Variants of a minibinder against a Vibrio porin family protein

The target is a porin family protein from Vibrio, possibly a single domain of it: MNKKLLAALVAAVSFQAVGTENVDVQQAERGYLENGWYLGADIIDTDLVSDEDGTKSNEVSSTSASVSLGYNFKIIEDFIVGIEAEFVDYGKFDLVYSSDSSIKASTDIYALSLNLKPKYFVSGSKFYLGALFGVGTYKTDLDAEVVVNQLVKSRISQSRSDTGFSYGAEMGYAINNNWFVNGGYRVTNVDVDGADIDMDTLFLGIDYKF

The starting minibinder is: GALRQAYRKLLKEFPEYKNSPEINIFQFIAPFTPDGDDPESIKNADILYEQLEKELEKKKAAQ

A model of the two together, with the target as the first chain:
């Protein structure tokens, strides 16, 4: 999915939602600001690049999903902070080399992250702007196969886990006291044996607050 | 580990090909492998290095 198109869809949805709400919903207690647990689910589109000593790989992309469980803390009126555990399926990233030999490589990436999500609700509205700061463990499962003259010369199948850090921006809309729609962009860096694995992720999703 | 060392060796030997498919596929694989120099990792590193060096030598000779 094109990042510009996804970002435009998130912005358009957010602006339309803000334009349809009115003041009498604010009079109904604004329960979406109160302390509480929430469950979330997102669709995500991730671009992956490996960087070592200034040499960058080609970008490889995947579309996938994540789920989350978090708790919102009301700090002051219009400002809340979420603490969130997120399980992310970043999907499968494939690269194929073909010449006299064939090399097929595939990496599956999963993460369990802890995110800090400050959210500012534009005064008197259900629209928020927020940030995301996360740390997590990133499990990567590599499978690669080297074929020469239709003979498999090597198979590589490896798993490893490494710590990664994320930061990003989010915007969203409280449809009512229980349902939110949101979207945003985050960058993630995982340092794997001196190489930087960079993942740029667009996300669009919903939260249900209890 | 052995795969990362082999990747670095290939890149140093063919710096003008740093953006080639040969270097790119090796760069994609190498970071996700274990750090160790166990016999299987050494074997896989040798196989990848040999095949990709052979391909890059062919490209260089054709210039």
């Amino acid at each position: 999915m094109n990042k510009k198109l996804l970002a435009a869809l998130v912005a358009a949805v957010s602006f339309q939602a803000v334009g349809t709400e009115n003041v009498d919903v604010q009079q109904a207690e604004r329960g979406y600001l109160e302390n509480g647990w929430y469950l979330g689910a997102d669709i995500i589109d991730t671009d992956l690049v490996s960087d070592e000593d200034g040499t960058k790989s080609n970008e490889v992309s995947s579309t996938s999903a994540s789920v989350s469980l978090g708790y919102n803390f009301k700090i002051i009126e219009d400002f809340i902070v979420g603490i969130e555990a997120e399980f992310v399926d970043y999907g499968k990233f494939d690269l194929v080399y073909s010449s006299d030999s064939s090399i097929k490589a595939s990496t599956d990436i999963y993460a369990l992250s802890l995110n800090l999500k400050p959210k500012y609700f534009v005064s008197g509205s259900k629209f928020y702007l927020g940030a995301l700061f996360g740390v997590g463990t990133y499990k990567t499962d590599l499978d690669a196969e080297v074929v020469v003259n239709q003979l498999v010369k090597s198979r590589i199948s490896q798993s490893r886990s490494d710590t990664g850090f994320s930061y990003g921006a989010e915007m969203g809309y409280a449809i009512n006291n229980n349902w939110f729609v949101n979207g945003g962009y985050r960058v993630t860096n995982v340092d794997v044996d001196g190489a930087d694995i960079d993942m740029d992720t667009l996300f669009l999703g919903i939260d249900y607050k209890f | 580990g052995a795969l990362r060392q082999a990747y670095r060796k290939l890149l140093k030997e063919f710096p003008e090909y740093k953006n080639s498919p040969e270097i790119n596929i090796f760069q994609f694989i190498a970071p996700f492998t274990p750090d160790g120099d166990d016999p299987e990792s050494i074997k896989n590193a040798d196989i990848l290095y040999e095949q990709l060096e052979k391909e890059l030598e062919k490209k260089k000779a054709a210039q």

All structures and binding effects described here are computed, not measured.

The first design makes the replacement P31V in the binder's second helix, where the proline rests against the target's Ala195 and Ile197. The prediction is that P31V strengthens binding. Valine keeps both contacts and also reaches target Ser50 and Val192, so its branched side chain probably fills this largely nonpolar patch better. This design becomes the baseline.

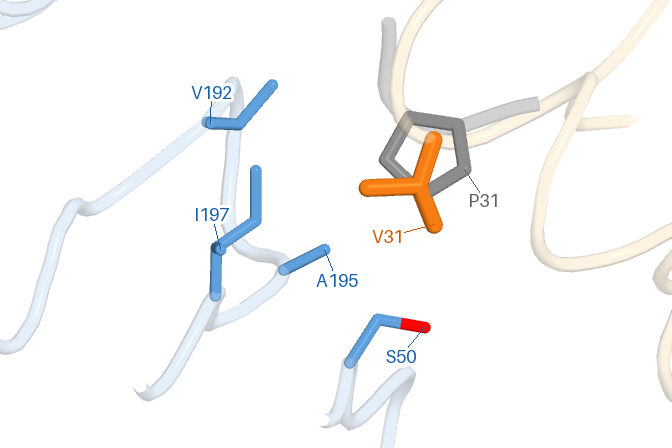
P31V beside target Ser50, Val192, Ala195 and Ile197, with the old side chain gray, the new one orange and target residues blue. These views use one predicted model apiece and draw its polar contacts as dashes; some don't hold up in repeat predictions, and the text doesn't count them.

The next design combines V31A, at that same valine, with P34R, at a loop proline lying against target Gln158 and Arg160. The pair seems to hurt predicted binding. Alanine only grazes the patch, while the arginine makes a backbone hydrogen bond to Gln158 but brings its positive charge near Arg160. Lost packing or repulsion could each be responsible, and neither replacement is kept.

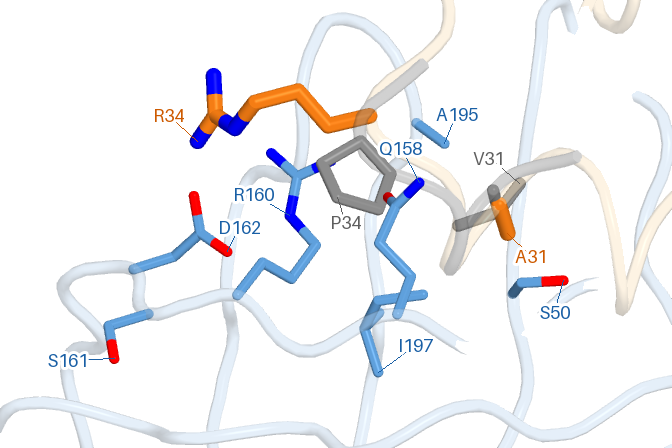
V31A and P34R with target Ser50, Gln158, Arg160, Ala195 and Ile197.

E22R and F32E both fall in the second helix. Binder Glu22 touches and hydrogen-bonds to target Tyr97, and binder Phe32 sits among target Leu48, Thr107, Ile109, Thr140, Leu142 and Ile197. For modelled binding, the combination is severely detrimental. The binder can no longer be placed reliably, so there are no new contacts to read. I suspect the cost of burying a carboxylate among nonpolar side chains, though the two effects cannot be separated. The baseline stands.

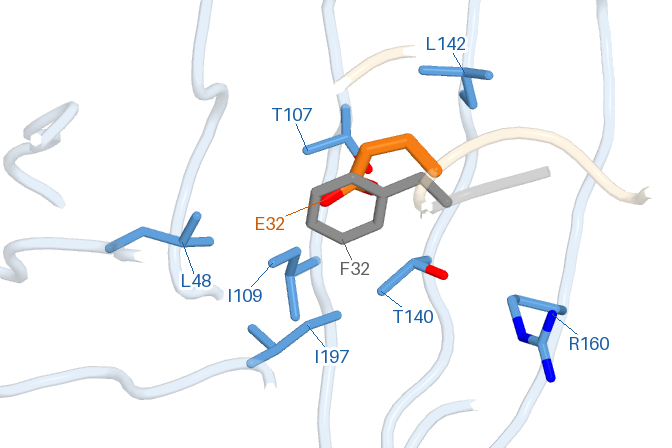
F32E laid onto the earlier design's pose, among target Leu48, Thr107, Ile109, Thr140, Leu142 and Ile197.

E55D shortens a third-helix glutamate that touches target Tyr97 and hydrogen-bonds to target Ser99 and the backbone of Asp100, close to that residue's negative charge. Relative to the baseline, the computed interaction is neither stronger nor weaker. Aspartate bonds to target Tyr97 and Ser102 instead, apparently an even trade, and the baseline is unchanged.

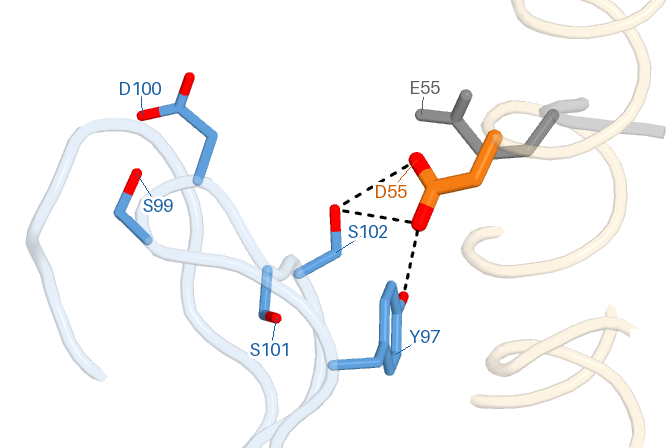
E55D near target Tyr97, Ser99, Asp100 and Ser102.

E55D then appears with Q51V, one helical turn away, where the glutamine leans on target Val148. Given both replacements, predicted binding rises. The aspartate bonds to target Tyr97 and Ser99, and the valine lightly brushes target Ser101, Ile103, Val146 and Val148. Since E55D alone is neutral, the gain probably depends on Q51V. A nonpolar residue may suit these neighbors, although such light contact explains little. Both replacements enter the baseline.

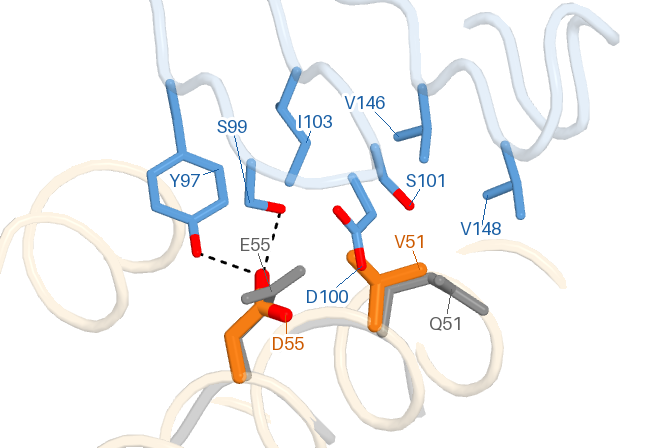
Q51V and E55D with target Tyr97, Ser99, Ile103, Val146 and Val148.

F28Q replaces a second-helix ring that lies across target Phe93, Leu95, Ala105, Ser106, Thr107 and Leu142. I expect F28Q to weaken binding. Glutamine still touches Leu95 and hydrogen-bonds to Thr107 and the backbone of Phe93, but those bonds presumably do not repay the loss of such broad packing. Phenylalanine stays.

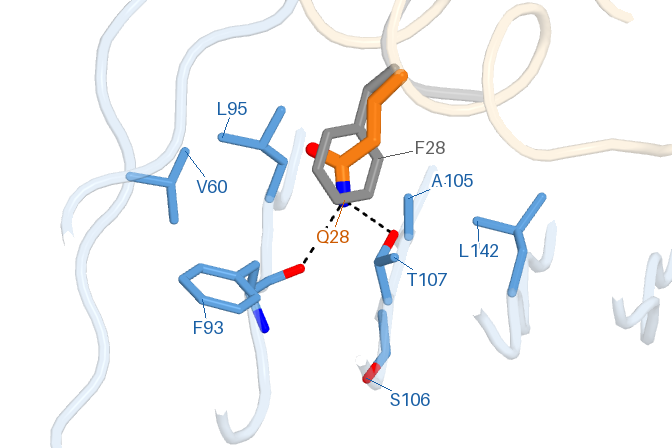
F28Q against target Phe93, Leu95, Ala105, Thr107 and Leu142.

L3Y changes a first-helix leucine that only just reaches target Ile156. The change seems to help in the computed complex. Tyrosine settles against Ile156, likely because its ring spans a gap that leucine cannot. Elsewhere, binder Thr33 and Pro34 gain contact with target Leu142 and Arg160 respectively, while binder Phe28 loses touch with target Thr107 and Leu142. L3Y is carried forward.

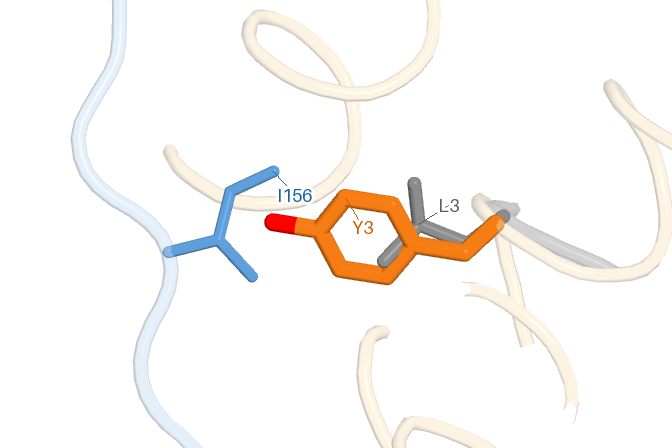
L3Y next to target Ile156.

E22M and Q27A come together. Binder Glu22 bonds to target Tyr97, while binder Gln27 bonds to target Ser50 and the Thr55 backbone and touches Glu52 and Ser57. For predicted binding, the pair is neutral. Methionine still lies against Tyr97, and alanine makes only faint contact. New bonds from binder Arg4 to target Glu52, and from binder Tyr7 to target Glu52 and Thr55, may offset the losses. Neither replacement is kept.

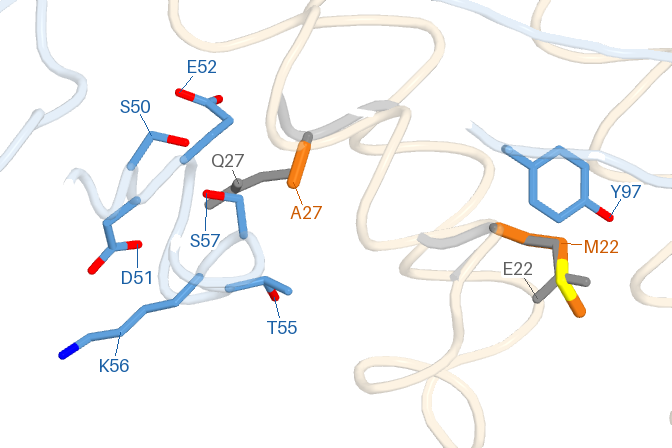
E22M and Q27A with target Ser50, Glu52, Thr55, Ser57 and Tyr97.

E22K changes the same partner of target Tyr97, this time alongside D35L. Asp35, in the binder's loop, hydrogen-bonds to target Gln158 and forms a salt bridge with target Arg160, though it also lies near target Asp193. Relative to the baseline, the modelled interaction is much weaker. Lysine preserves the packing and hydrogen bond with Tyr97, whereas leucine gives up the aspartate's polar interactions. That points toward D35L, but the charge reversal at position 22 may contribute. The baseline holds.

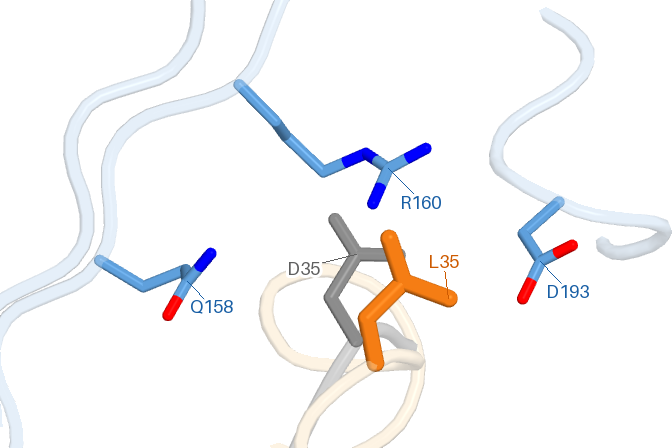
D35L near target Gln158, Arg160 and Asp193.

F28V removes the ring that now touches target Phe93, Leu95, Ala105 and Ser106. Given F28V, computed binding stays level. Valine retains only the Leu95 contact, which suggests that the rest of the ring adds little in this baseline. The replacement is not adopted.

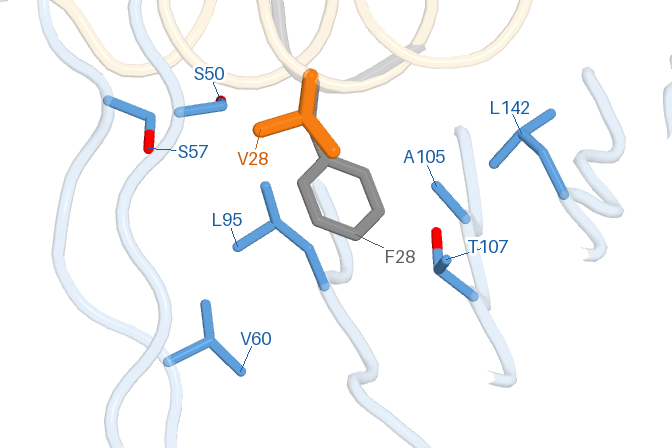
F28V with target Val60, Leu95, Ala105, Thr107 and Leu142.

F28Q returns at that same ring, now in a baseline that includes L3Y. This time the expectation is that it leaves binding about unchanged. Glutamine, like valine, keeps contact with target Leu95. The difference from its earlier result may arise because the phenylalanine has already let go of target Thr107 and Leu142, leaving less to lose. The baseline keeps Phe28.

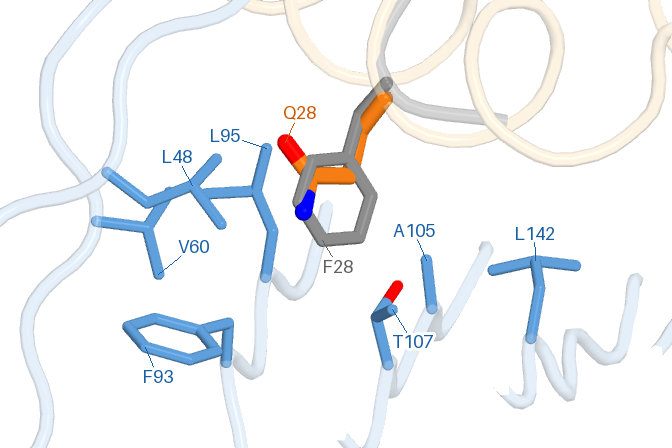
F28Q among target Leu48, Val60, Phe93, Leu95 and Ala105.

L11Y enlarges a first-helix leucine that skims target Thr55. The change seems to hurt modelled binding. Tyrosine touches and hydrogen-bonds to Thr55, but binder Gln27 loses its bond to the backbone of target Ser50, and binder Val31 loses contact with target Ala195. Making room for the ring may nudge the second helix out of place. Leucine stays.

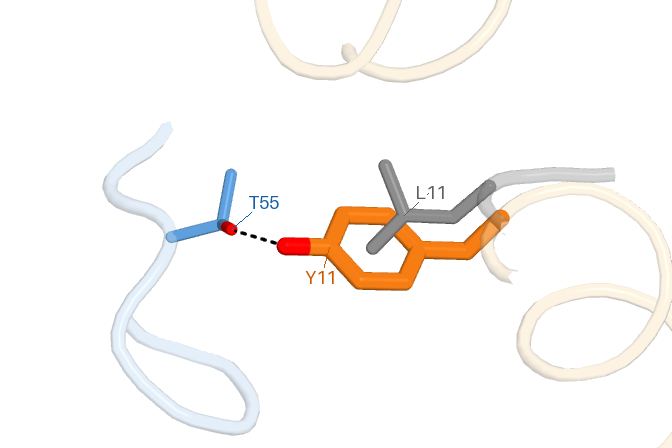
L11Y beside target Thr55.

T33Y alters a loop threonine nestled against target Leu142 and Gln158. For binding to the target, T33Y is predicted to be detrimental. Tyrosine keeps those contacts and adds target Ile156, but binder Leu48 loses its own contact with Ile156, and binder Asp35 no longer packs against Gln158. The ring may be crowding its neighbors, and it is not kept.

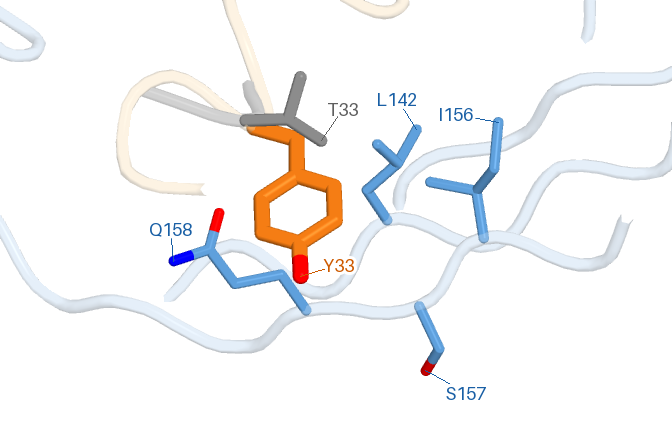
T33Y with target Leu142, Ile156, Ser157 and Gln158.

E22D shortens the glutamate that lies against target Tyr97 and bonds to it. Relative to the baseline, E22D makes the computed interaction weaker. Aspartate hardly reaches Tyr97, and binder Pro21 loses contact with that ring too. With the charge unchanged, reach is the likely explanation. Glutamate remains.

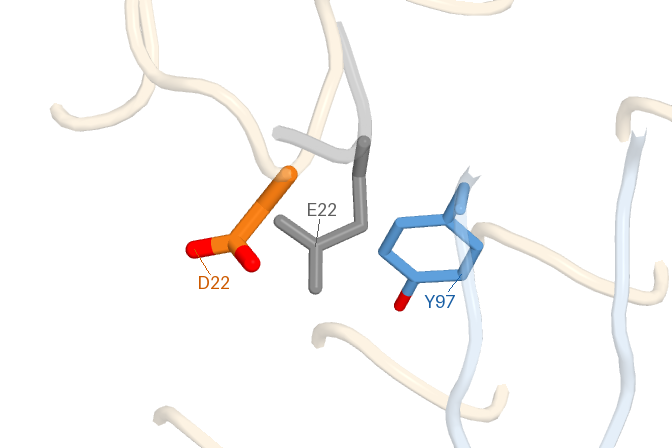
E22D next to target Tyr97.

T33S takes a methyl group from the threonine that contacts target Leu142 and Gln158. Given T33S, predicted binding drops. Serine touches only Gln158, and binder Asp35 loses its hydrogen bond to that residue. Taken with the tyrosine result, this suggests a site that needs some nonpolar bulk but has little spare room. Threonine stays.

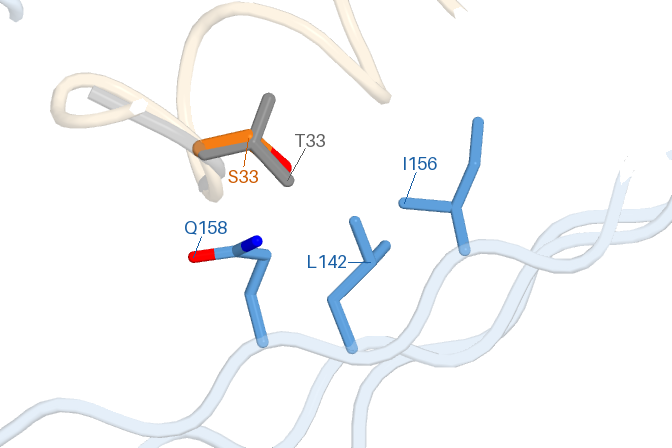
T33S with target Leu142, Ile156 and Gln158.

D35W replaces the loop aspartate that pairs with target Arg160 and bonds to target Gln158. I expect D35W to weaken binding greatly. Tryptophan lies against target Ser159 and Arg160, but the salt bridge and hydrogen bond are gone, and binder Pro34 loses contact with target Arg160 and Val192. As in the design containing D35L, nonpolar bulk appears to be a poor substitute for the carboxylate. The baseline is unchanged.

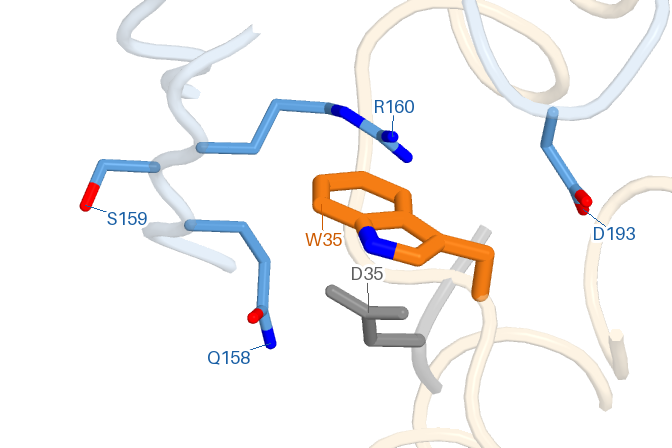
D35W near target Gln158, Ser159, Arg160 and Asp193.

The best design of the series carries L3Y, P31V, Q51V and E55D. Its interface is modelled with confidence, and it is predicted to bind far better than the start. Its sequence is: GAYRQAYRKLLKEFPEYKNSPEINIFQFIAVFTPDGDDPESIKNADILYEVLEKDLEKKKAAQ

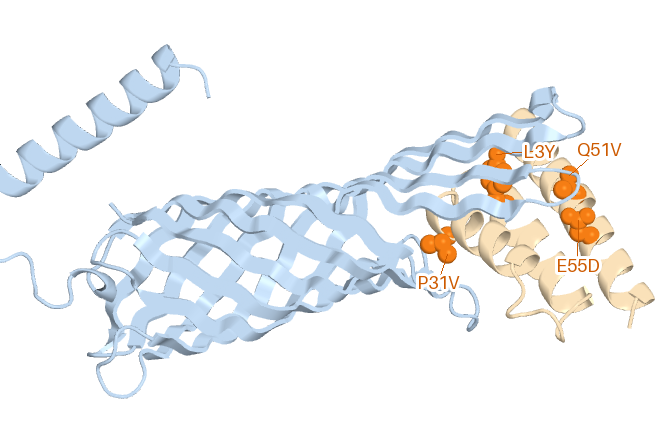
The whole final complex, with the target pale blue, the binder pale orange and the side chains that differ from the start as orange spheres.

The predictions favor a binder that lays nonpolar side chains across the target's strands. On the second helix, Ile25 and Ile29 cover the surface around target Leu95, Ile103 and Ala105, while Val31 and Phe32 meet at target Ile197. Valine is preferred to proline at binder position 31, and a large nonpolar residue looks safest at 32, although glutamate there appears only alongside another replacement. Position 28 tolerates valine or glutamine once Tyr3 is present. On the flanking helices, the predictions favor tyrosine at 3 to reach target Ile156, and valine at 51 in combination with aspartate at 55.

Around that core, they favor polar side chains of matching length and charge: a residue at binder position 22 long enough to reach target Tyr97, a threonine at 33, and an aspartate at 35 facing target Gln158 and Arg160. They argue against nonpolar bulk at 35, a larger or smaller residue at 33, tyrosine at 11, and alanine at 31 combined with arginine at 34. A new local contact can come at the expense of neighboring ones, so each replacement is best judged across the whole interface.